Student: The target is UPF0292 protein Arcpr_1116 from Archaeoglobales: MINYGDFIKALEELIERARDGAVVLVEGRRDVKALRELGVEGKILPISNIPRAKLIELVEGDVIILTDWDEKGERLKREIFEKLLSNGVVADVSIRRKIFSAVNVTEVEDLAKLVFKLHTHPRPL

The starting nanobody, numbered sequentially along its chain, is: QVQLVESGGGLVQPGRSLRLSCAASGYRSGNVIAAWYRQAPGKQRELVASITAVGTTNYADSVKGRFTISRDNGKNTVYLQMNSLKPEDTAVYYCNVMLSDYWGQGTQVTVSS

Modelled complex:
């Protein structure tokens, strides 16, 4: 169901990478808001609001692709990954897999809500 | 390793106030989601209040309007201001950051007439 430990570890990795300068690519503005609620700092770019040519100008170095865990999100991940690779940037797609493999939600915008839900339910000591 | 130290509890009369503090150390993630929980004898631990990295708060219905969660800008410290205390608020209060598996000893709040 939910692998709580793996989820938290993956979120911490995301937060640390972003603090250390990684650019996080998400689908839309609601995803940015959700990641900010979780404490992800640094540069988070909503892909749907940025033309592809402009996107390449805005990223260099360490890039993480974090699109929704669905067919559309997978297609966007592949498209952006390949475009960045053609321009000499190898984006990280492993954090996306680590997060969504550990949980039962499929959208980045729902990750903050999931953490809130886990906080509101009692857990055994 | 993450360490959580709660403080500020005590024995008070109904209607009085207390301010709880939570110092978190060893946690590298910065300003992440934090929460206060409480556990009365024989009951399950329940959420009292939470605050996100951007300051969005949430409260249990039983404490709305009486309790305020806050955090220090740039510090790993979270507070719970508890006003108009009732005997039903008697519990050990715990803080937690981003669903940490570590829990401190908590701080006892006793409201007794």

Tutor: All structures and effects on binding here are model predictions, untested by experiment.

Student: What happens with the binder replacements isoleucine 33 to proline in CDR1 and threonine 52 to serine in CDR2?

Tutor: This variant ranks far higher and becomes the parent sequence. Pro33 keeps the contact with target Val115 and trades His119 for Leu38. Ser52 still lies against target Glu37 and Phe116, but adds a hydrogen bond to Glu37. Smaller side chains may seat the loops better, though neither replacement can be credited alone.

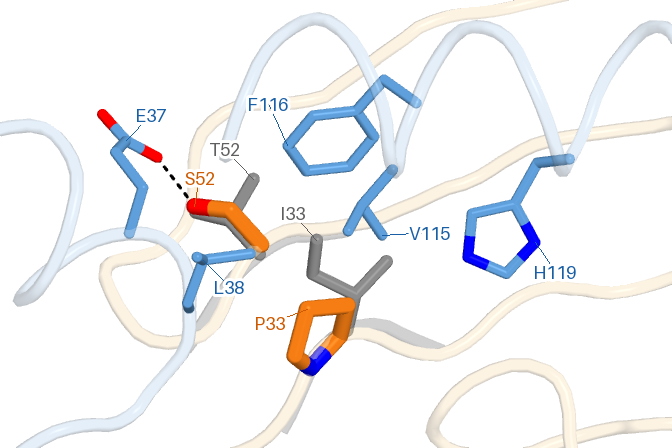
Isoleucine 33 to proline and threonine 52 to serine near target Glu37, Leu38 and Val115, with old side chains gray, new ones orange and target residues blue. Dashes in these pictures mark polar contacts in a single prediction; the discussion ignores those that don't recur across predictions.

Student: And serine 29 to proline, glycine 30 to arginine and, in CDR3, methionine 98 to leucine?

Tutor: The result ranks higher, so all three join the parent sequence. Ser29 had no stable contact, whereas Pro29 rests on target Glu12 and Glu16, perhaps stiffening CDR1. Binder Val32 gains target Ile15. Leu98 keeps target Leu11 but loses Ile8, and Arg30 approaches the like-charged target Arg19, so not every replacement necessarily helps.

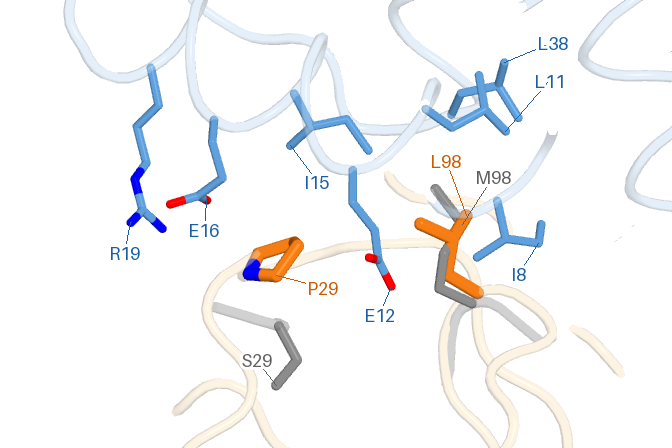
Methionine 98 to leucine and serine 29 to proline, with target Leu11, Glu12 and Glu16.

Student: What about tyrosine 27 to phenylalanine with asparagine 31 to glycine?

Tutor: That ranks far lower. Tyr27 hydrogen-bonds to target Glu12, while phenylalanine, lacking the hydroxyl, only grazes it. Position 31 has little contact either way. The lost bond is a plausible cause, though glycine may also loosen CDR1.

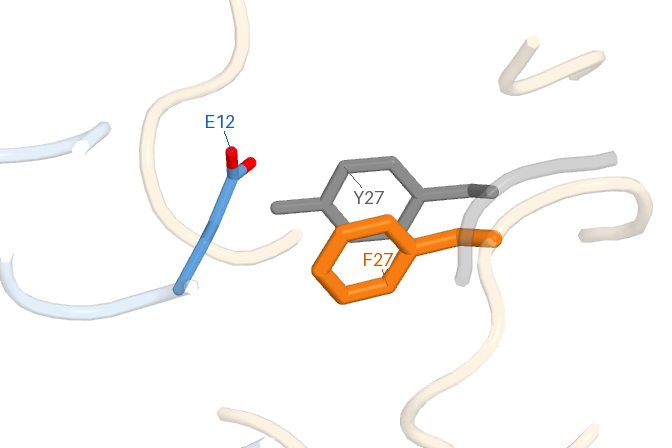
Tyrosine 27 to phenylalanine beside target Glu12.

Student: How do proline 29 to serine and alanine 53 to glycine fare?

Tutor: Far worse than the parent sequence. Ser29 leaves target Glu12 and Glu16 and merely brushes Ile15 and Arg19. In CDR2, Gly53 preserves alanine's backbone hydrogen bond to target Glu37, so the visible loss is mainly in CDR1.

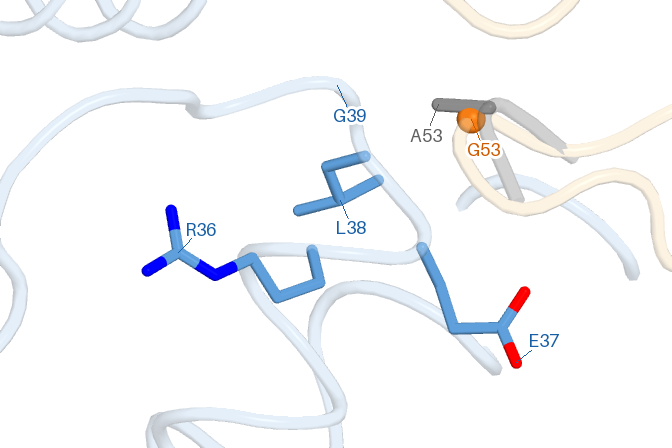
Alanine 53 to glycine near target Arg36, Glu37 and Leu38.

Student: Suppose we combine serine 50 to threonine, serine 52 to tryptophan and leucine 98 to arginine.

Tutor: The variant ranks far lower, with no reliable binding mode predicted. In the parent sequence, Ser50 touches target His119, Ser52 bonds to Glu37 and Leu98 meets Leu11. Tryptophan could crowd its site, and arginine brings charge to a nonpolar patch, but both explanations are conjecture.

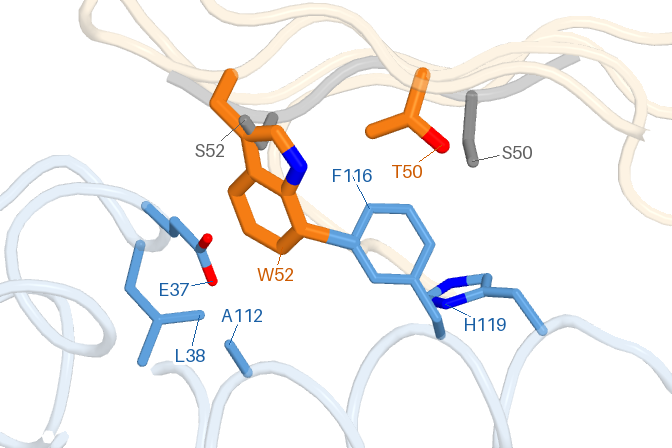
Serine 52 to tryptophan and serine 50 to threonine, with target Glu37, Phe116 and His119.

Student: What comes of arginine 28 to asparagine, proline 29 to leucine and aspartate 101 to glutamate?

Tutor: They rank far worse, and the placement is uncertain. Arg28 forms a salt bridge with target Glu16 that neutral asparagine cannot make. Pro29's ring also goes, and longer Glu101 might not reproduce Asp101's salt bridge to target Arg123.

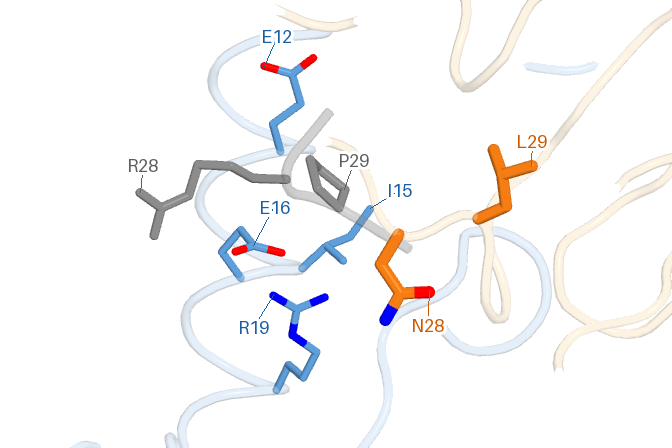
Proline 29 to leucine and arginine 28 to asparagine, with the variant overlaid on the earlier pose near target Glu12, Glu16 and Arg19.

Student: And leucine 98 to isoleucine with aspartate 101 to proline, both in CDR3?

Tutor: This pair ranks far lower. Ile98 reaches target Ile8 and Val115 as well as Leu11, but Pro101 gives up the salt bridge to target Arg123. The binder shifts, and Tyr27 and Pro29 lose target Glu12. The extra nonpolar contact apparently cannot compensate.

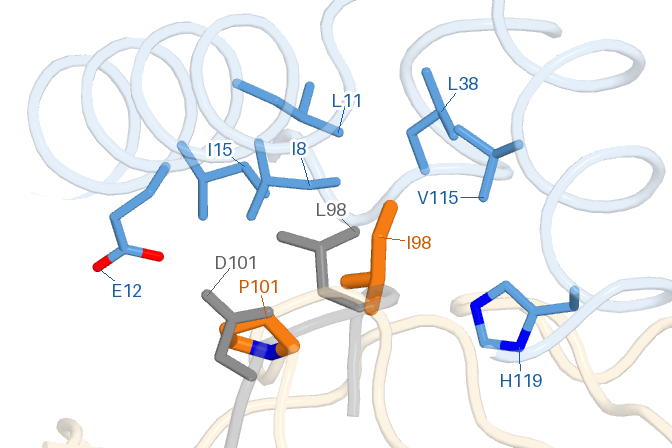
Leucine 98 to isoleucine and aspartate 101 to proline, with target Ile8, Leu11 and Val115.

Student: How about valine 32 to histidine and serine 52 to aspartate?

Tutor: The ranking is far worse, and no dependable pose emerges. Histidine is larger and more polar than the valine lying against target Ile15. Aspartate would put a negative charge where serine bonds to target Glu37, so repulsion is a reasonable guess.

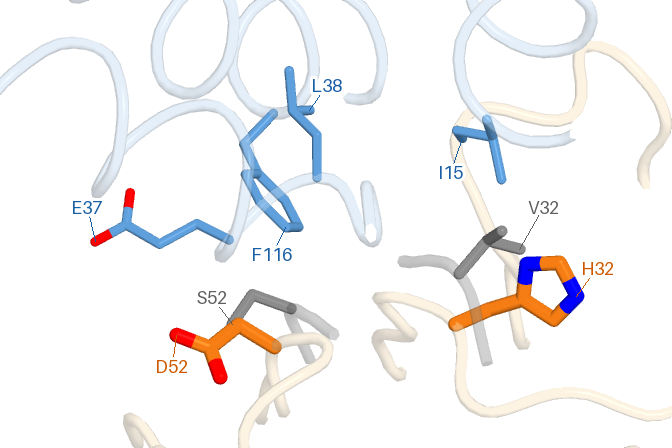
Serine 52 to aspartate and valine 32 to histidine, with target Ile15 and Glu37.

Student: What of proline 33 to valine, threonine 56 to asparagine and leucine 98 to methionine?

Tutor: Together they rank far lower. Val33 adds target Val115, Phe116 and His119 to proline's Leu38, and Asn56 retains the hydrogen bond to target Glu37. However, Met98 loses Leu11 and only skims the target, while binder Ser50 and Trp103 lose target His119 and Leu125. Those losses may outweigh the gains.

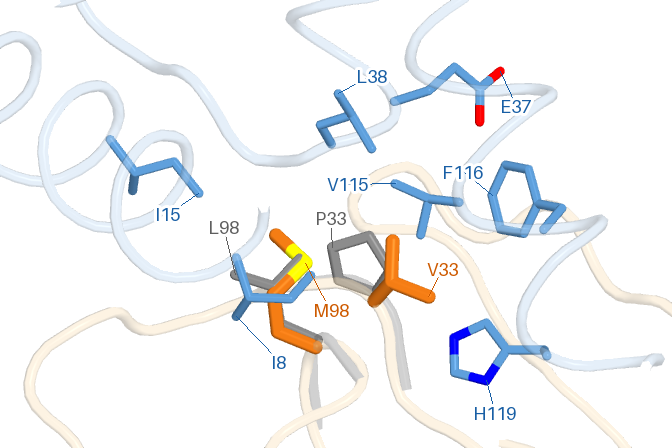
Proline 33 to valine and leucine 98 to methionine, with target Ile8, Leu38 and Val115.

Student: Where do arginine 28 to leucine and serine 50 to leucine land?

Tutor: They rank lower than the parent sequence. Leu28 forfeits the salt bridge to target Glu16 and the backbone hydrogen bond to Arg19, and neighboring Tyr27 loses target Glu12. Leu50 meets target Phe116 instead of His119. The loosened CDR1 seems the likelier cost.

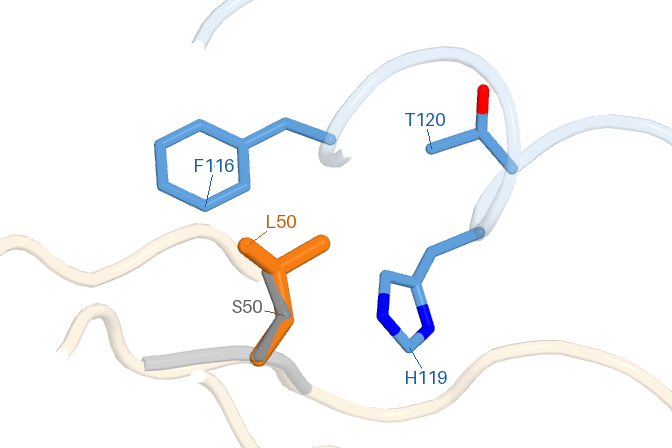
Serine 50 to leucine near target Phe116 and His119.

Student: What about arginine 28 to glutamate plus serine 52 to phenylalanine?

Tutor: That combination ranks far worse. Glu28 pairs with target Arg19 instead of Glu16, and Pro29 comes away from target Glu12 and Glu16. Phe52 covers more nonpolar surface, including target Val115, but cannot make serine's hydrogen bond to Glu37. Both replacements remove a polar pairing that may anchor its loop.

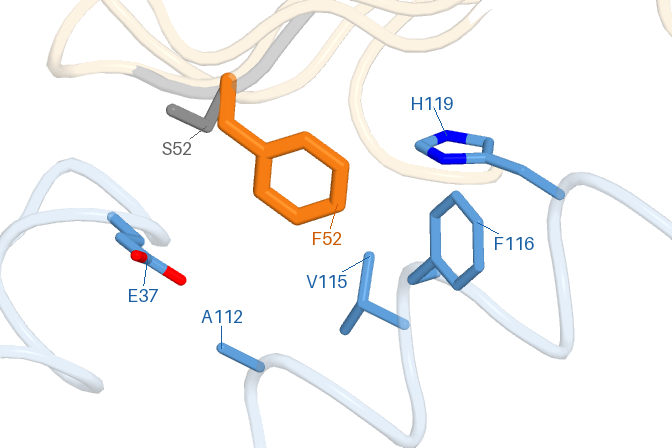
Serine 52 to phenylalanine among target Glu37, Val115, Phe116 and His119.

Student: And proline 29 to glycine with alanine 53 to glycine?

Tutor: The outcome is a far lower rank. Gly29 abandons target Glu12 and Glu16, Tyr27 loses its bond to target Glu12, and Gly53 keeps its backbone bond. This resembles the serine version, but both contain Gly53, so added flexibility in either loop could matter.

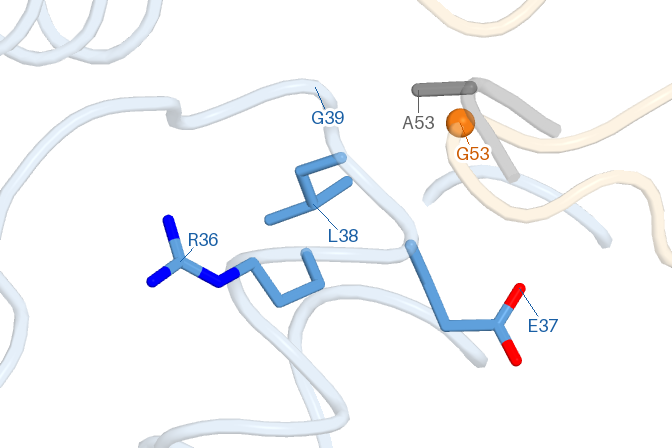
Alanine 53 to glycine beside target Glu37 and Gly39.

Student: How do proline 29 to phenylalanine and proline 33 to leucine compare?

Tutor: They rank worse. Phe29 keeps target Glu12 but not Glu16. Leu33 gains a backbone hydrogen bond to target Leu38 and touches Val115, Phe116 and His119. Meanwhile Tyr27 moves from target Glu12 to Arg19, suggesting that CDR1 settles less favorably without its prolines.

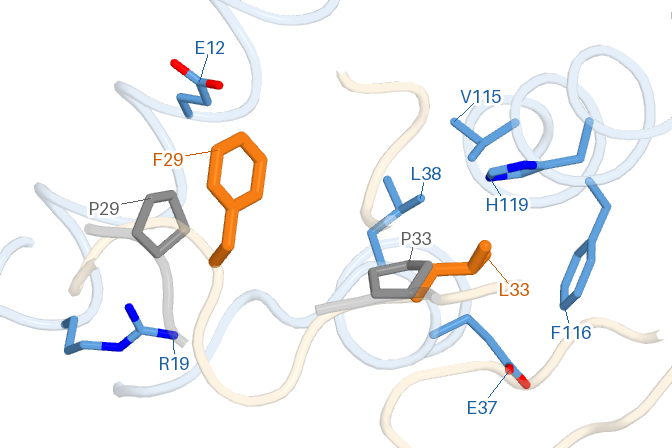
Proline 33 to leucine and proline 29 to phenylalanine, with target Glu12, Leu38 and Phe116.

Student: What follows from arginine 30 to alanine, alanine 53 to leucine and leucine 99 to phenylalanine?

Tutor: A far lower rank, without a trustworthy predicted complex. Ala30 removes a charge near target Arg19, but the other replacements add bulk. Ala53 lies backbone to backbone with target Glu37, and Leu99 nestles among target Ile8, Val115, Leu118 and His119. Either site might be too tight.

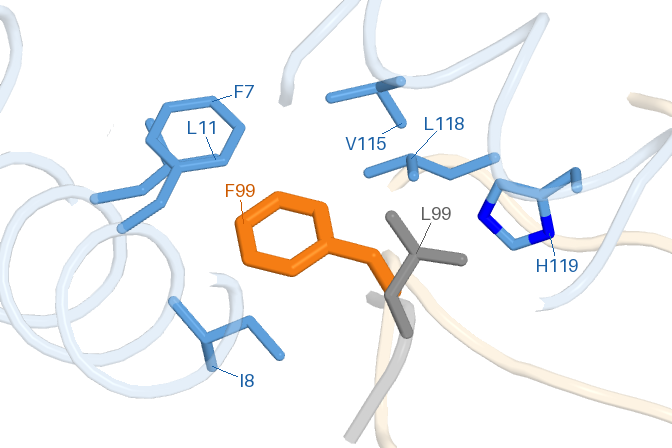
Leucine 99 to phenylalanine among target Ile8, Val115, Leu118 and His119.

Student: And proline 29 to glutamate, valine 54 to glutamate and threonine 56 to asparagine?

Tutor: This variant ranks far worse. Glu29 exchanges proline's packing for a backbone hydrogen bond to target Arg19, and Tyr27 and Val32 lose target Glu12 and Ile15. Glu54 and Asn56 preserve the contacts around target Glu37. Both new acids enter regions with target glutamates, which may be unfavorable.

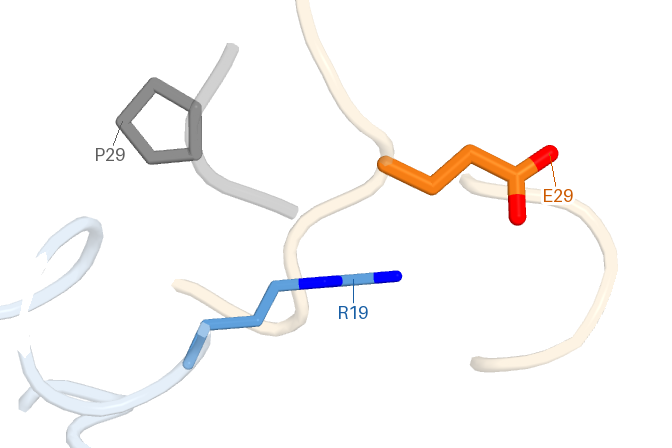
Proline 29 to glutamate near target Arg19, with the old binder overlaid on the new pose.

Student: What about proline 29 to serine, valine 54 to threonine and asparagine 58 to isoleucine?

Tutor: It ranks far lower despite gains in CDR2. Thr54 adds a hydrogen bond to target Glu37, and Ile58 reaches Phe116, where asparagine had no lasting contact. Ser29 again leaves target Glu12 and Glu16, and Val32 loses target Ile15. With Ala53 intact here, suspicion of Ser29 grows.

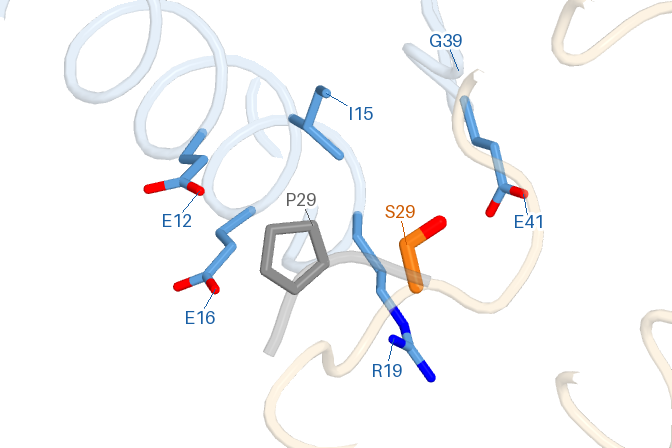
Proline 29 to serine near target Glu12, Ile15, Glu16 and Arg19.

Student: Take arginine 30 to leucine, proline 33 to leucine and serine 52 to threonine.

Tutor: These rank far worse, and the binder's position is unresolved. Arg30's proximity to target Arg19 is no obvious asset, but the variant also replaces Pro33, against target Leu38, and Ser52, bonded to Glu37. Threonine lacked that bond in the starting design, so its extra methyl may interfere.

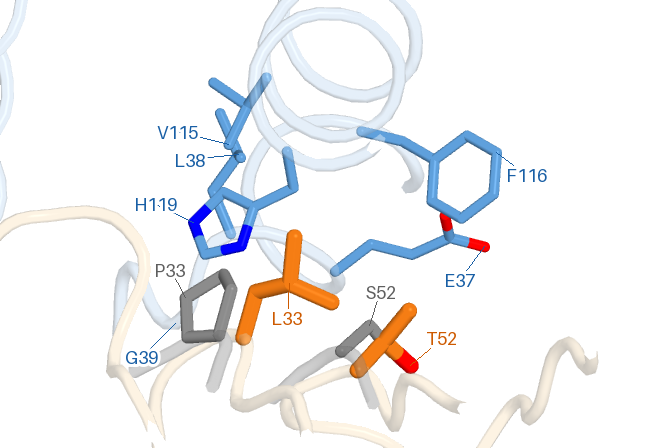
Proline 33 to leucine and serine 52 to threonine, with target Glu37, Leu38 and Phe116.

Student: And tyrosine 27 to alanine, proline 29 to aspartate and asparagine 58 to tyrosine?

Tutor: The variant ranks lower. Ala27 loses target Glu12, Asp29 swaps proline's packing for a backbone bond to target Arg19, and position 58 still makes no stable contact. Arg30 gains a salt bridge to target Glu12, perhaps offsetting some of the loss.

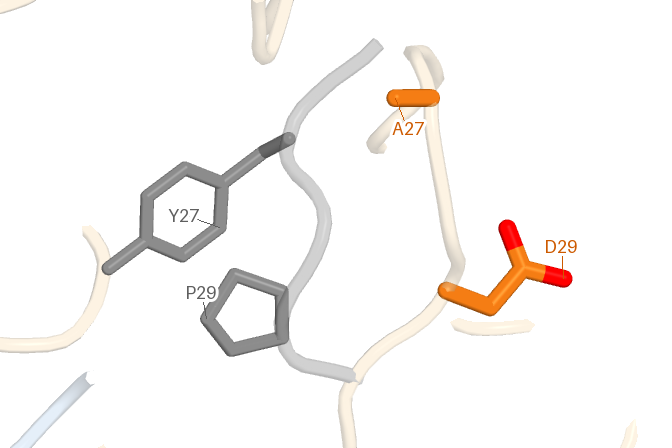
Proline 29 to aspartate and tyrosine 27 to alanine, with the old binder overlaid on the new pose and no target residue close enough to show.

Student: Which design ranks highest overall?

Tutor: The parent sequence carrying Pro29, Arg30, Pro33, Ser52 and Leu98. It ranks far above the start, with a confidently predicted interface: QVQLVESGGGLVQPGRSLRLSCAASGYRPRNVPAAWYRQAPGKQRELVASISAVGTTNYADSVKGRFTISRDNGKNTVYLQMNSLKPEDTAVYYCNVLLSDYWGQGTQVTVSS

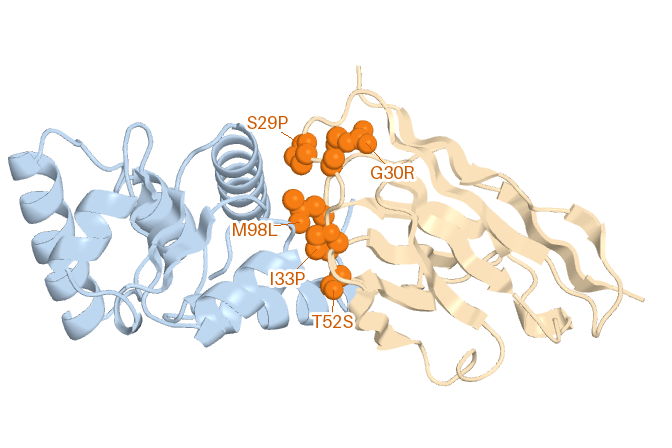
The final complex, with the target pale blue, the binder pale orange and side chains that differ from the start as orange spheres.

Student: What does this target want from a binder?

Tutor: The predictions favor a CDR1 fitted to the target's helical Glu12, Ile15 and Glu16: a hydrogen-bonding tyrosine at 27, a positive arginine at 28, proline at 29 and a compact nonpolar residue at 32. Proline at 33 suits target Leu38.

In CDR2, they favor small residues around target Glu37, with Ser52, Thr56 and the Ala53 backbone supplying hydrogen bonds. In CDR3, leucines at 98 and 99 cover the target's nonpolar Leu11, Ile8, Val115 and Leu118, while Asp101 pairs with target Arg123. Framework Tyr37 and Leu47 hold target His119.

The predictions argue against bulk or negative charge at 52, removing the charges at 28 and 101, replacing either CDR1 proline, and trading hydrogen bonds for more nonpolar contact. Because every variant combines replacements, each preference remains an inference.